The target is a ribosomal L7Ae/L30e/S12e/Gadd45 family protein from an unclassified Clostridium, possibly a single domain of it.

Target sequence: MKDSFLQFLGIAKGAGKVLEGYNKCEDNIKKNKIYLLILSQDVSSNTLNKFLKYGNKYNIKVLTGYSKEELGYAIGHDEIKVIGITDRNMSKKLVDLHS

Starting nanobody, numbered sequentially along the chain: QVQLVESGGGLVRPGGSLRLSCAASGSISSLSLVGWYRQAPGKQRELVARIIVDDQKSYADSVKGRFTISRDNAKNAVYLQMNSLKPEDTAVYYCNAGNASDDDAEYWGQGTQVTVSS

Structure prediction before any mutation:
């Protein structure tokens, strides 16, 4: 894995700071436990719109641009479409690396 | 509540260019995402390009470097500039938008045909 964002996402997973999947992220964003959302470019417009609504409501940045396979591989899965980051400092690092 | 109308499709030779336009009946500045999908005969509709509210852009791998999505909030329009067109780009292209301020709503245009053929 040569992408620094994806490498660091793997580090966040290893540190136990990643919530995986639509349902876990939806449940935990309402509880103020998420500092960053990462959605694959493969999500439906409906799914993306819903999480953009949550991001706006709870002041959480939403990143996109990676395939579900790229995100999945970074955290040890075949694919994943929705990821939440539960650590403030790791979230800031991921945002910096995404730019 | 938002109506989307595509235009700019047509017949073009390989290597040519087209610019698709999507006009919205309501303000697009309030929309959380805008994008373009395409569907070739017998295939599933696939994402081509998308912009979200903070101007993050995504492109399908097959079009990266050749297609550019943009929007003009003053004109309530979304554009897809398609360069270096290939026969594989032949499809109906659909404008798509979403509104994050409500529980609805995914909006779709009627589609515009793009045909790349010698």
């Amino acid at each position: 894995m040569k992408d620094s964002f994806l490498q660091f996402l793997g580090i966040a997973k290893g540190a136990g700071k990643v919530l995986e999947g639509y349902n876990k992220c939806e449940d935990n964003i309402k509880k103020n436990k998420i500092y960053l959302l990462i959605l694959s470019q493969d999500v439906s417009s409906n799914t993306l719109n819903k999480f953009l609504k949550y991001g706006n409501k709870y002041n959480i940045k939403v990143l996109t641009g990676y395939s579900k396979e790229e995100l999945g591989y970074a955290i040890g899965h075949d694919e994943i479409k929705v990821i939440g980051i539960t650590d403030r400092n790791m979230s800031k690092k991921l945002v910096d690396l995404h730019s | 509540q938002v109506q989307l109308v595509e235009s700019g499709g047509g017949l073009v030779r390989p290597g040519g260019s087209l610019r698709l336009s999507c006009a919205a009946s309501g303000s697009i500045s309030s929309l959380s995402l805008v994008g373009w999908y395409r569907q070739a005969p017998g295939k599933q509709r696939e994402l081509v390009a998308r912009i979200i509210v903070d101007d993050q852009k995504s492109y399908a791998d097959s079009v990266k470097g050749r297609f550019t999505i943009s929007r003009d909030n003053a004109k309530n329009a979304v554009y897809l500039q398609m360069n270096s067109l290939k026969p594989e780009d032949t499809a109906v292209y659909y404008c798509n938008a979403g509104n994050a301020s409500d529980d609805d709503a995914e909006y779709w245009g009627q589609g515009t045909q793009v045909t790349v053929s010698s």

Every structure and binding outcome here was computed, and none was measured.

The first design combined p.Val53Tyr in the nanobody's CDR2 with p.Asn96Ile in CDR3, and predicted binding was improved. Val53 had only grazed the target's Leu52, whereas tyrosine lay against Leu52 and Val62 and hydrogen-bonded to the Val62 backbone. Ile96 gave up a hydrogen bond to target Ser45, but binder Arg50 gained one, while binder Asp54 lost its salt bridge to Lys61. Better cover of a hydrophobic patch plausibly helped, although neither mutation was tested alone. This became the template.

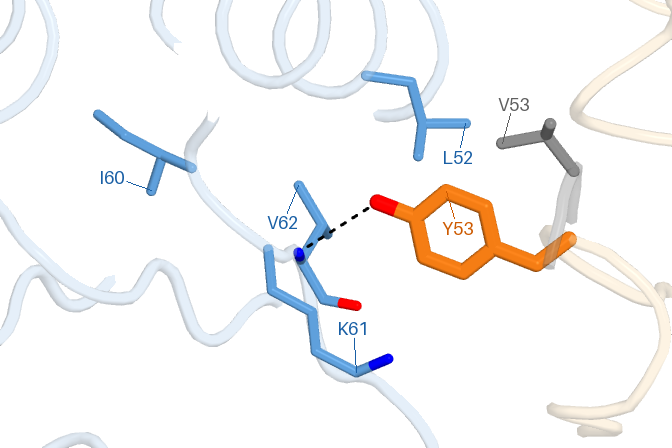
The p.Val53Tyr site beside target Leu52, Lys61 and Val62, with the old side chain gray, the new one orange and target residues blue. Dashes in these pictures mark polar contacts in a single prediction; some don't hold up in repeat predictions, and the text doesn't count them.

Next came p.Gln56Tyr and p.Glu106Trp, which were predicted to destabilize the complex severely. No reliable binding pose emerged. In CDR2, Gln56 had hydrogen-bonded to the backbone of target Val62 and Thr64, a job that a rigid ring may be unable to copy. Glu106 in CDR3 had only skimmed target Ser45 and Asn46. The template stayed.

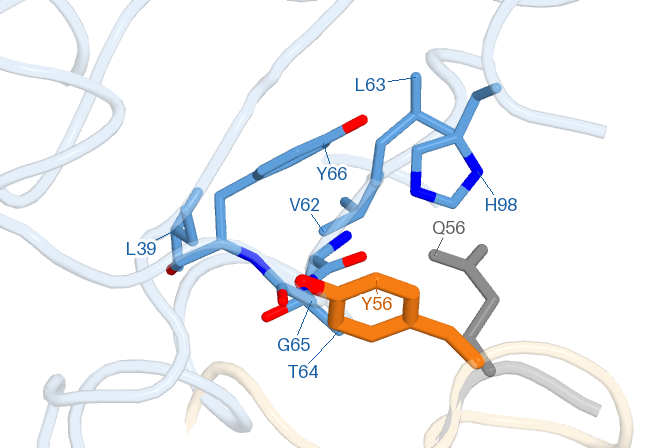
The p.Gln56Tyr mutation laid onto the earlier pose, near target Val62, Leu63, Thr64 and His98.

With p.Ser58Glu and p.Tyr59Gly in CDR2, the nanobody was a far poorer predicted binder. Both original residues had merely brushed target Gln41, so the contacts did not explain why the model could no longer place it. Trading an aromatic residue for flexible glycine may have loosened the nanobody itself.

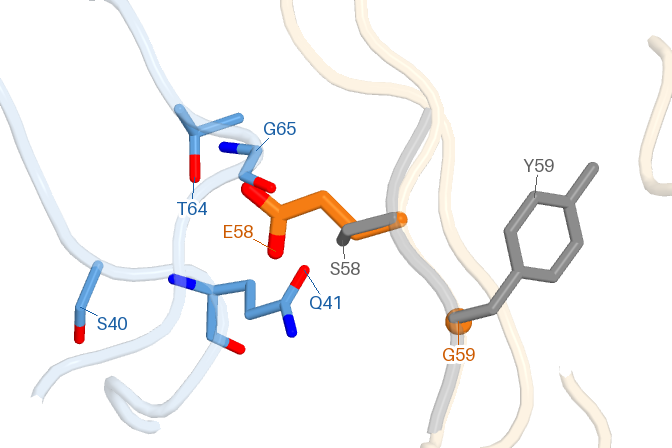
The p.Ser58Glu and p.Tyr59Gly mutations on the earlier pose, near target Gln41, Thr64 and Gly65.

The CDR3 pair p.Gly98Gln and p.Ala100Thr was computed to be strongly unfavorable, leaving the pose uncertain. Gly98 had sat at the edge of target Asn49, and Ala100 against Leu52 and Lys53 on the same helix. Added bulk might have crowded that approach.

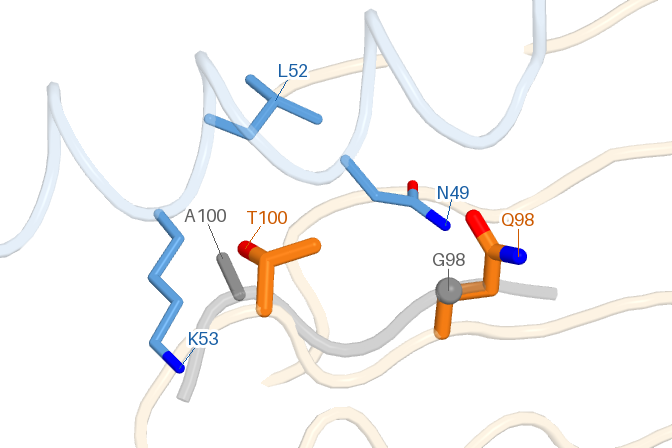
The p.Gly98Gln and p.Ala100Thr sites with target Asn49, Leu52 and Lys53.

A design carrying p.Arg50Gln and p.Ile52Val underperformed badly in silico and had no convincing pose. In CDR2, Arg50 had donated hydrogen bonds to target Ser45 and the backbone of Gln41 and Val43, while Ile52 nestled among Leu48, Leu52, Val62 and Thr64. The shorter replacements probably fell short of these partners.

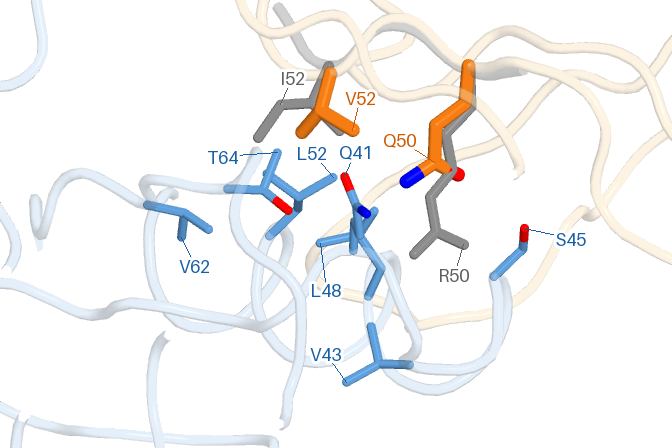
The p.Arg50Gln and p.Ile52Val mutations on the earlier pose, facing target Gln41, Val43, Leu48 and Val62.

When p.Ile52Met was paired with p.Tyr53Ser, predicted binding was sharply reduced. The complex was too uncertain to show new contacts. Methionine is hydrophobic but lacks isoleucine's compact branch, and serine lacks the ring that had covered target Leu52 and Val62, so the fit to that patch may have suffered.

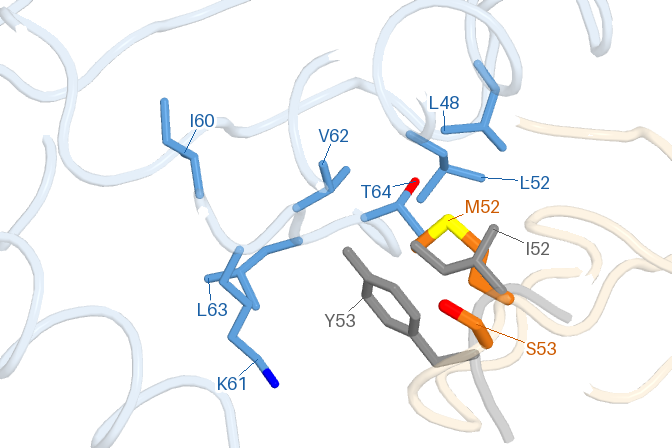
The p.Ile52Met and p.Tyr53Ser mutations on the earlier pose, beside target Leu48, Leu52 and Val62.

Together, p.Tyr59Gln, p.Asn99Ser and p.Asp102Glu made a much poorer predicted binder, without a dependable pose. Binder Tyr59 and Asn99 had been marginal contacts, and Asp102 had bonded to target Lys53 through its backbone, which glutamate shares. The contacts offered no clear cause.

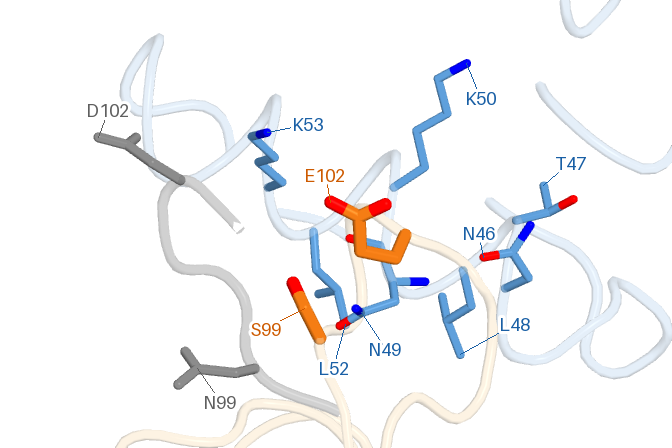
The p.Asn99Ser and p.Asp102Glu mutations on the earlier pose, near target Asn49 and Lys53.

The combination of p.Gly98Thr and p.Ala100Thr was computed to be unfavorable. Thr98 pressed against target Asn49, and Thr100 kept alanine's contacts with Leu52 and Lys53. Elsewhere, binder Arg50 lost its bonds to the Gln41 and Val43 backbone, and Leu33 left Ser45, suggesting a shifted nanobody. This design differed from the Gln98 version only at position 98, so threonine was better tolerated there than glutamine.

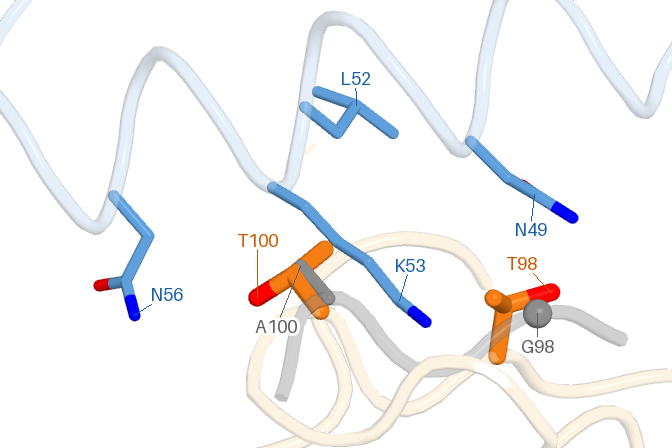
The p.Gly98Thr and p.Ala100Thr sites against target Asn49, Leu52 and Lys53.

Introducing p.Ser58Phe and p.Ser101Glu was predicted to destabilize the complex greatly, and no clear pose remained. Binder Ser58 had scarcely reached target Gln41, and Ser101 in CDR3 had no stable partner, so lost contacts could not account for it. The first design was still the template.

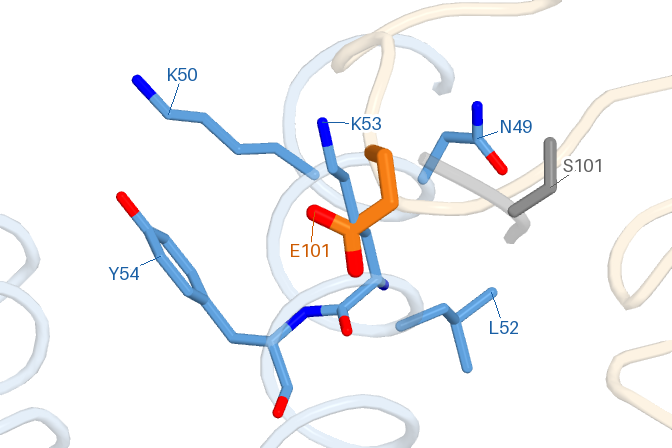
The p.Ser101Glu mutation on the earlier pose, near target Asn49, Lys50 and Lys53.

The next design brought p.Leu33Phe in CDR1 together with p.Asn99Ser and p.Ala100Tyr in CDR3, and it outperformed the template in silico. Phe33 kept leucine's contacts with target Ser45 and Leu48 and traded Leu52 for Asn49. Tyr100 extended alanine's hold on Leu52 and Lys53 to Asn56, while Ser99 stayed peripheral. Binder Ser32 also gained a hydrogen bond to Asn49 and contact with Leu52. Broad rings probably suited this helix face, though the credit could not be divided. All three mutations entered the template.

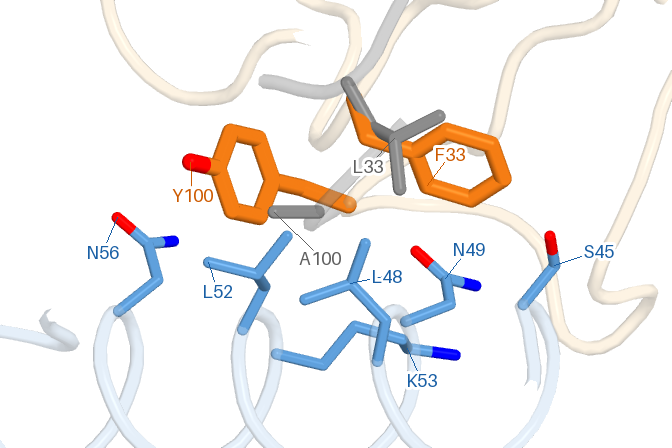
The p.Leu33Phe and p.Ala100Tyr sites along target Ser45, Leu48, Asn49, Leu52, Lys53 and Asn56.

With p.Phe33Ile, p.Gly98Arg and p.Ala105His, predicted binding was heavily reduced and the pose became unreliable. Isoleucine removed the ring lying on target Ser45, Leu48 and Asn49. Arginine and histidine put large side chains where small CDR3 residues had skirted Asn49, possibly crowding it.

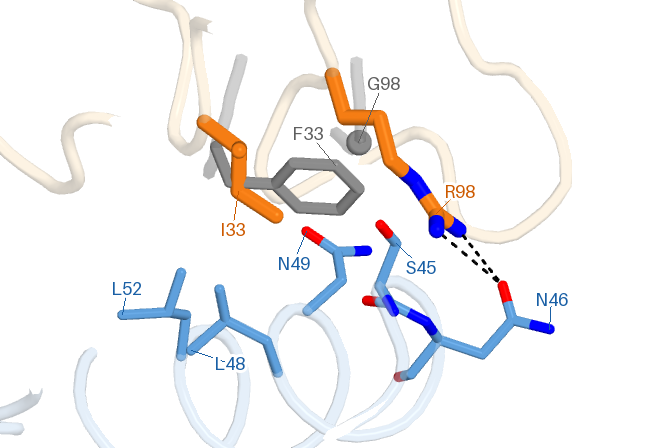
The p.Phe33Ile and p.Gly98Arg sites near target Ser45, Leu48 and Asn49.

After p.Tyr53Ser and p.Glu106Asn, predicted binding was essentially unchanged. Ser53 lost tyrosine's hold on target Leu52 and Val62, and binder Ile52 slipped off Thr64. However, Asn106 exchanged glutamate's packing on Ser45 for a hydrogen bond to Asn46, and binder Asp54 recovered its salt bridge to Lys61. Gains may have offset losses, and Tyr53 was evidently dispensable in this setting. The template was kept.

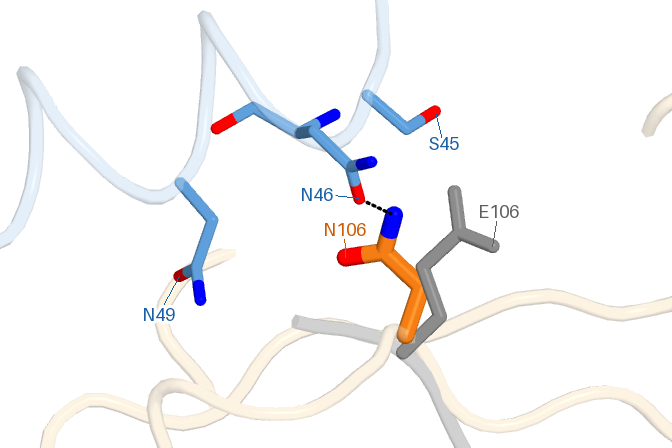
The p.Glu106Asn site beside target Ser45, Asn46 and Asn49.

The pair p.Arg50Lys and p.Tyr100Ser underperformed by a wide margin in silico, giving no trustworthy pose. Lysine kept the charge but lacked the forked guanidinium group with which arginine could bridge target Gln41, Val43 and Ser45. Serine removed the ring spanning Leu52, Lys53 and Asn56. Either loss could have been responsible.

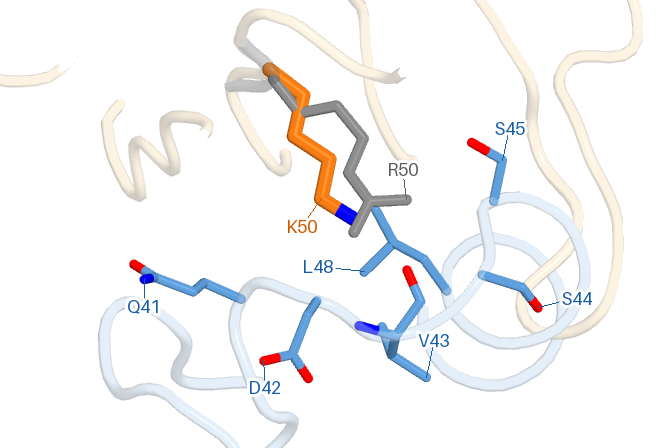
The p.Arg50Lys mutation on the earlier pose, near target Gln41, Val43 and Ser45.

Then p.Asp54Glu in CDR2 and p.Asp103Gly in CDR3 were predicted to stabilize the complex. Position 54 had no lasting target contact before or after, and glycine gave up a faint one with Lys53. Binder Gln56 gained a hydrogen bond to Thr64, but Arg50 lost its bond to Val43, Tyr37 its bond to Ser45, and Ser32 its packing on Leu52. Framework Asp61 also drew near the like-charged target Glu70. These contacts did not explain the gain, which may have come from altered loop shape. This became the template.

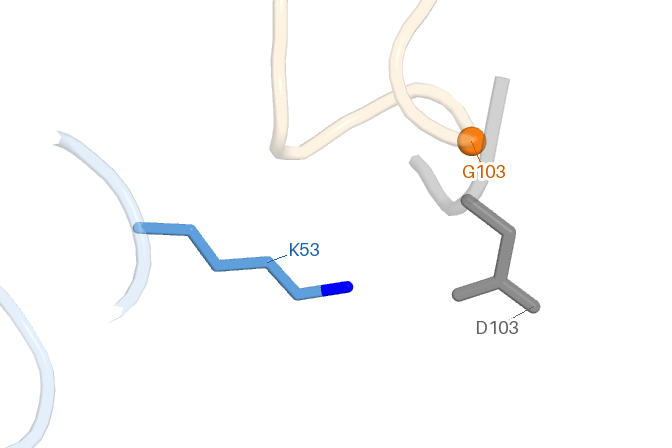
The p.Asp103Gly site near target Lys53.

A design with p.Arg50Gln, p.Tyr53Ser and p.Gly98Pro was computed to be highly unfavorable, and its placement was unresolved. It removed the arginine bonded to the target's Gln41 backbone and the ring over Leu52 and Val62, while proline likely constrained CDR3. Since Ser53 had once been tolerated, the other two mutations were the likelier causes.

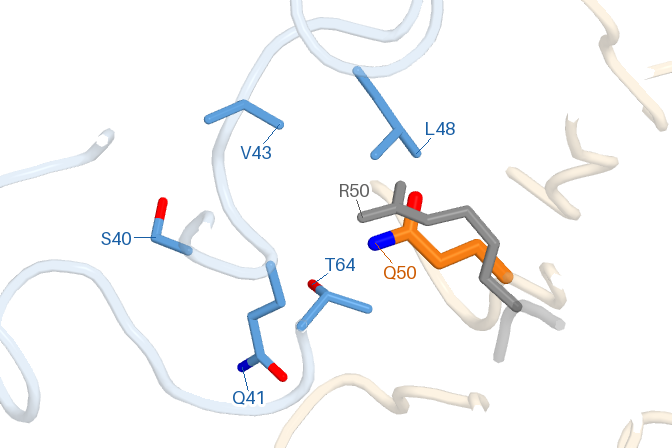
The p.Arg50Gln site near target Gln41, Val43 and Leu48.

Combining p.Tyr53Phe, p.Ser58Glu and p.Ser99Gln gave a far poorer predicted binder. Phe53 kept target Leu52 but lost Val62, including tyrosine's hydrogen bond. Unlike the serines they replaced, Glu58 engaged firmly, packing against Gln41, Thr64 and Gly65 and bonding to Thr64, and Gln99 bonded through its backbone to Asn49. Yet binder Arg50 lost its Gln41 bond, and Ile52 left Leu48 and Val62. New contacts at the rim apparently could not replace those at the center.

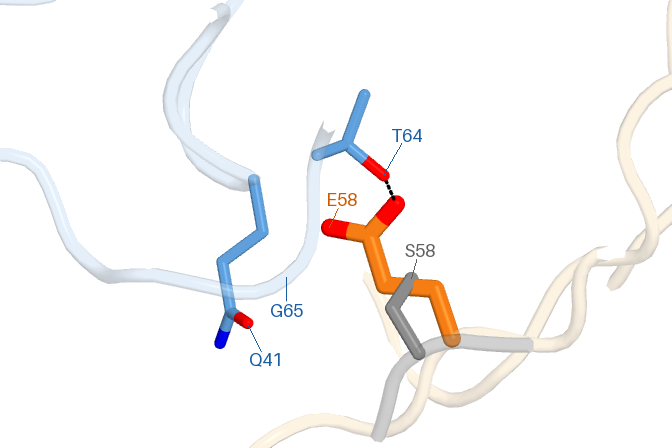
The p.Ser58Glu site against target Gln41, Thr64 and Gly65.

With p.Ile52Phe, p.Ser58Leu and p.Ser99Leu, predicted binding was drastically reduced, and no credible pose was found. Phenylalanine may have been too large for isoleucine's place among target Leu48, Leu52 and Val62. The leucines added hydrophobic bulk where serines had just reached Thr64, Gly65 and Asn49.

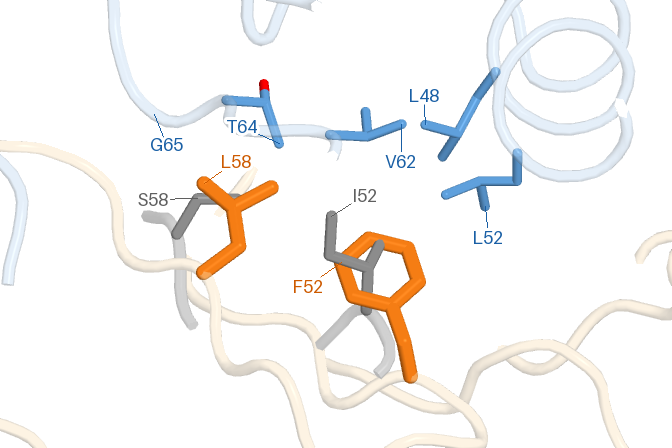
The p.Ile52Phe and p.Ser58Leu sites near target Leu48, Leu52, Val62 and Thr64.

The best design overall carried p.Leu33Phe, p.Val53Tyr, p.Asp54Glu, p.Asn96Ile, p.Asn99Ser, p.Ala100Tyr and p.Asp103Gly. It was a far better predicted binder than the starting nanobody, with a moderately confident interface.

Its sequence: QVQLVESGGGLVRPGGSLRLSCAASGSISSLSFVGWYRQAPGKQRELVARIIYEDQKSYADSVKGRFTISRDNAKNAVYLQMNSLKPEDTAVYYCIAGSYSDGDAEYWGQGTQVTVSS

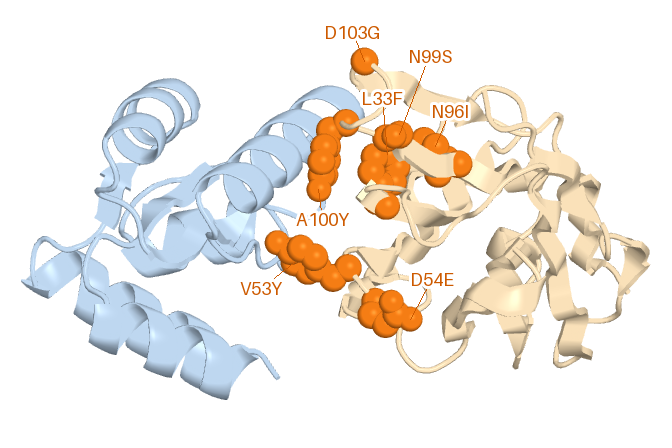
The whole final complex, with the target pale blue, the nanobody pale orange and side chains that differ from the start as orange spheres.

For this target, the predictions favored hydrophobic cover of Leu48, Leu52 and Val62, framed by hydrogen bonds to loop backbone. On the nanobody, that meant compact, branched Ile52 at the center, long Arg50 reaching target Gln41, and the Gln56 amide reading the backbone of Val62 and Thr64. They favored aromatic Phe33 and Tyr100 along the target helix, with Ser32 bonding to Asn49. Tyr53 extended the cover, although one design managed without it.

The predictions disfavored replacing binder Arg50, Ile52 or Gln56, adding a side chain at Gly98, or enlarging Ser58. Because mutations always came in groups, these preferences remained inferences. Extra contacts at the edge were no advantage in the models when the central ones slipped.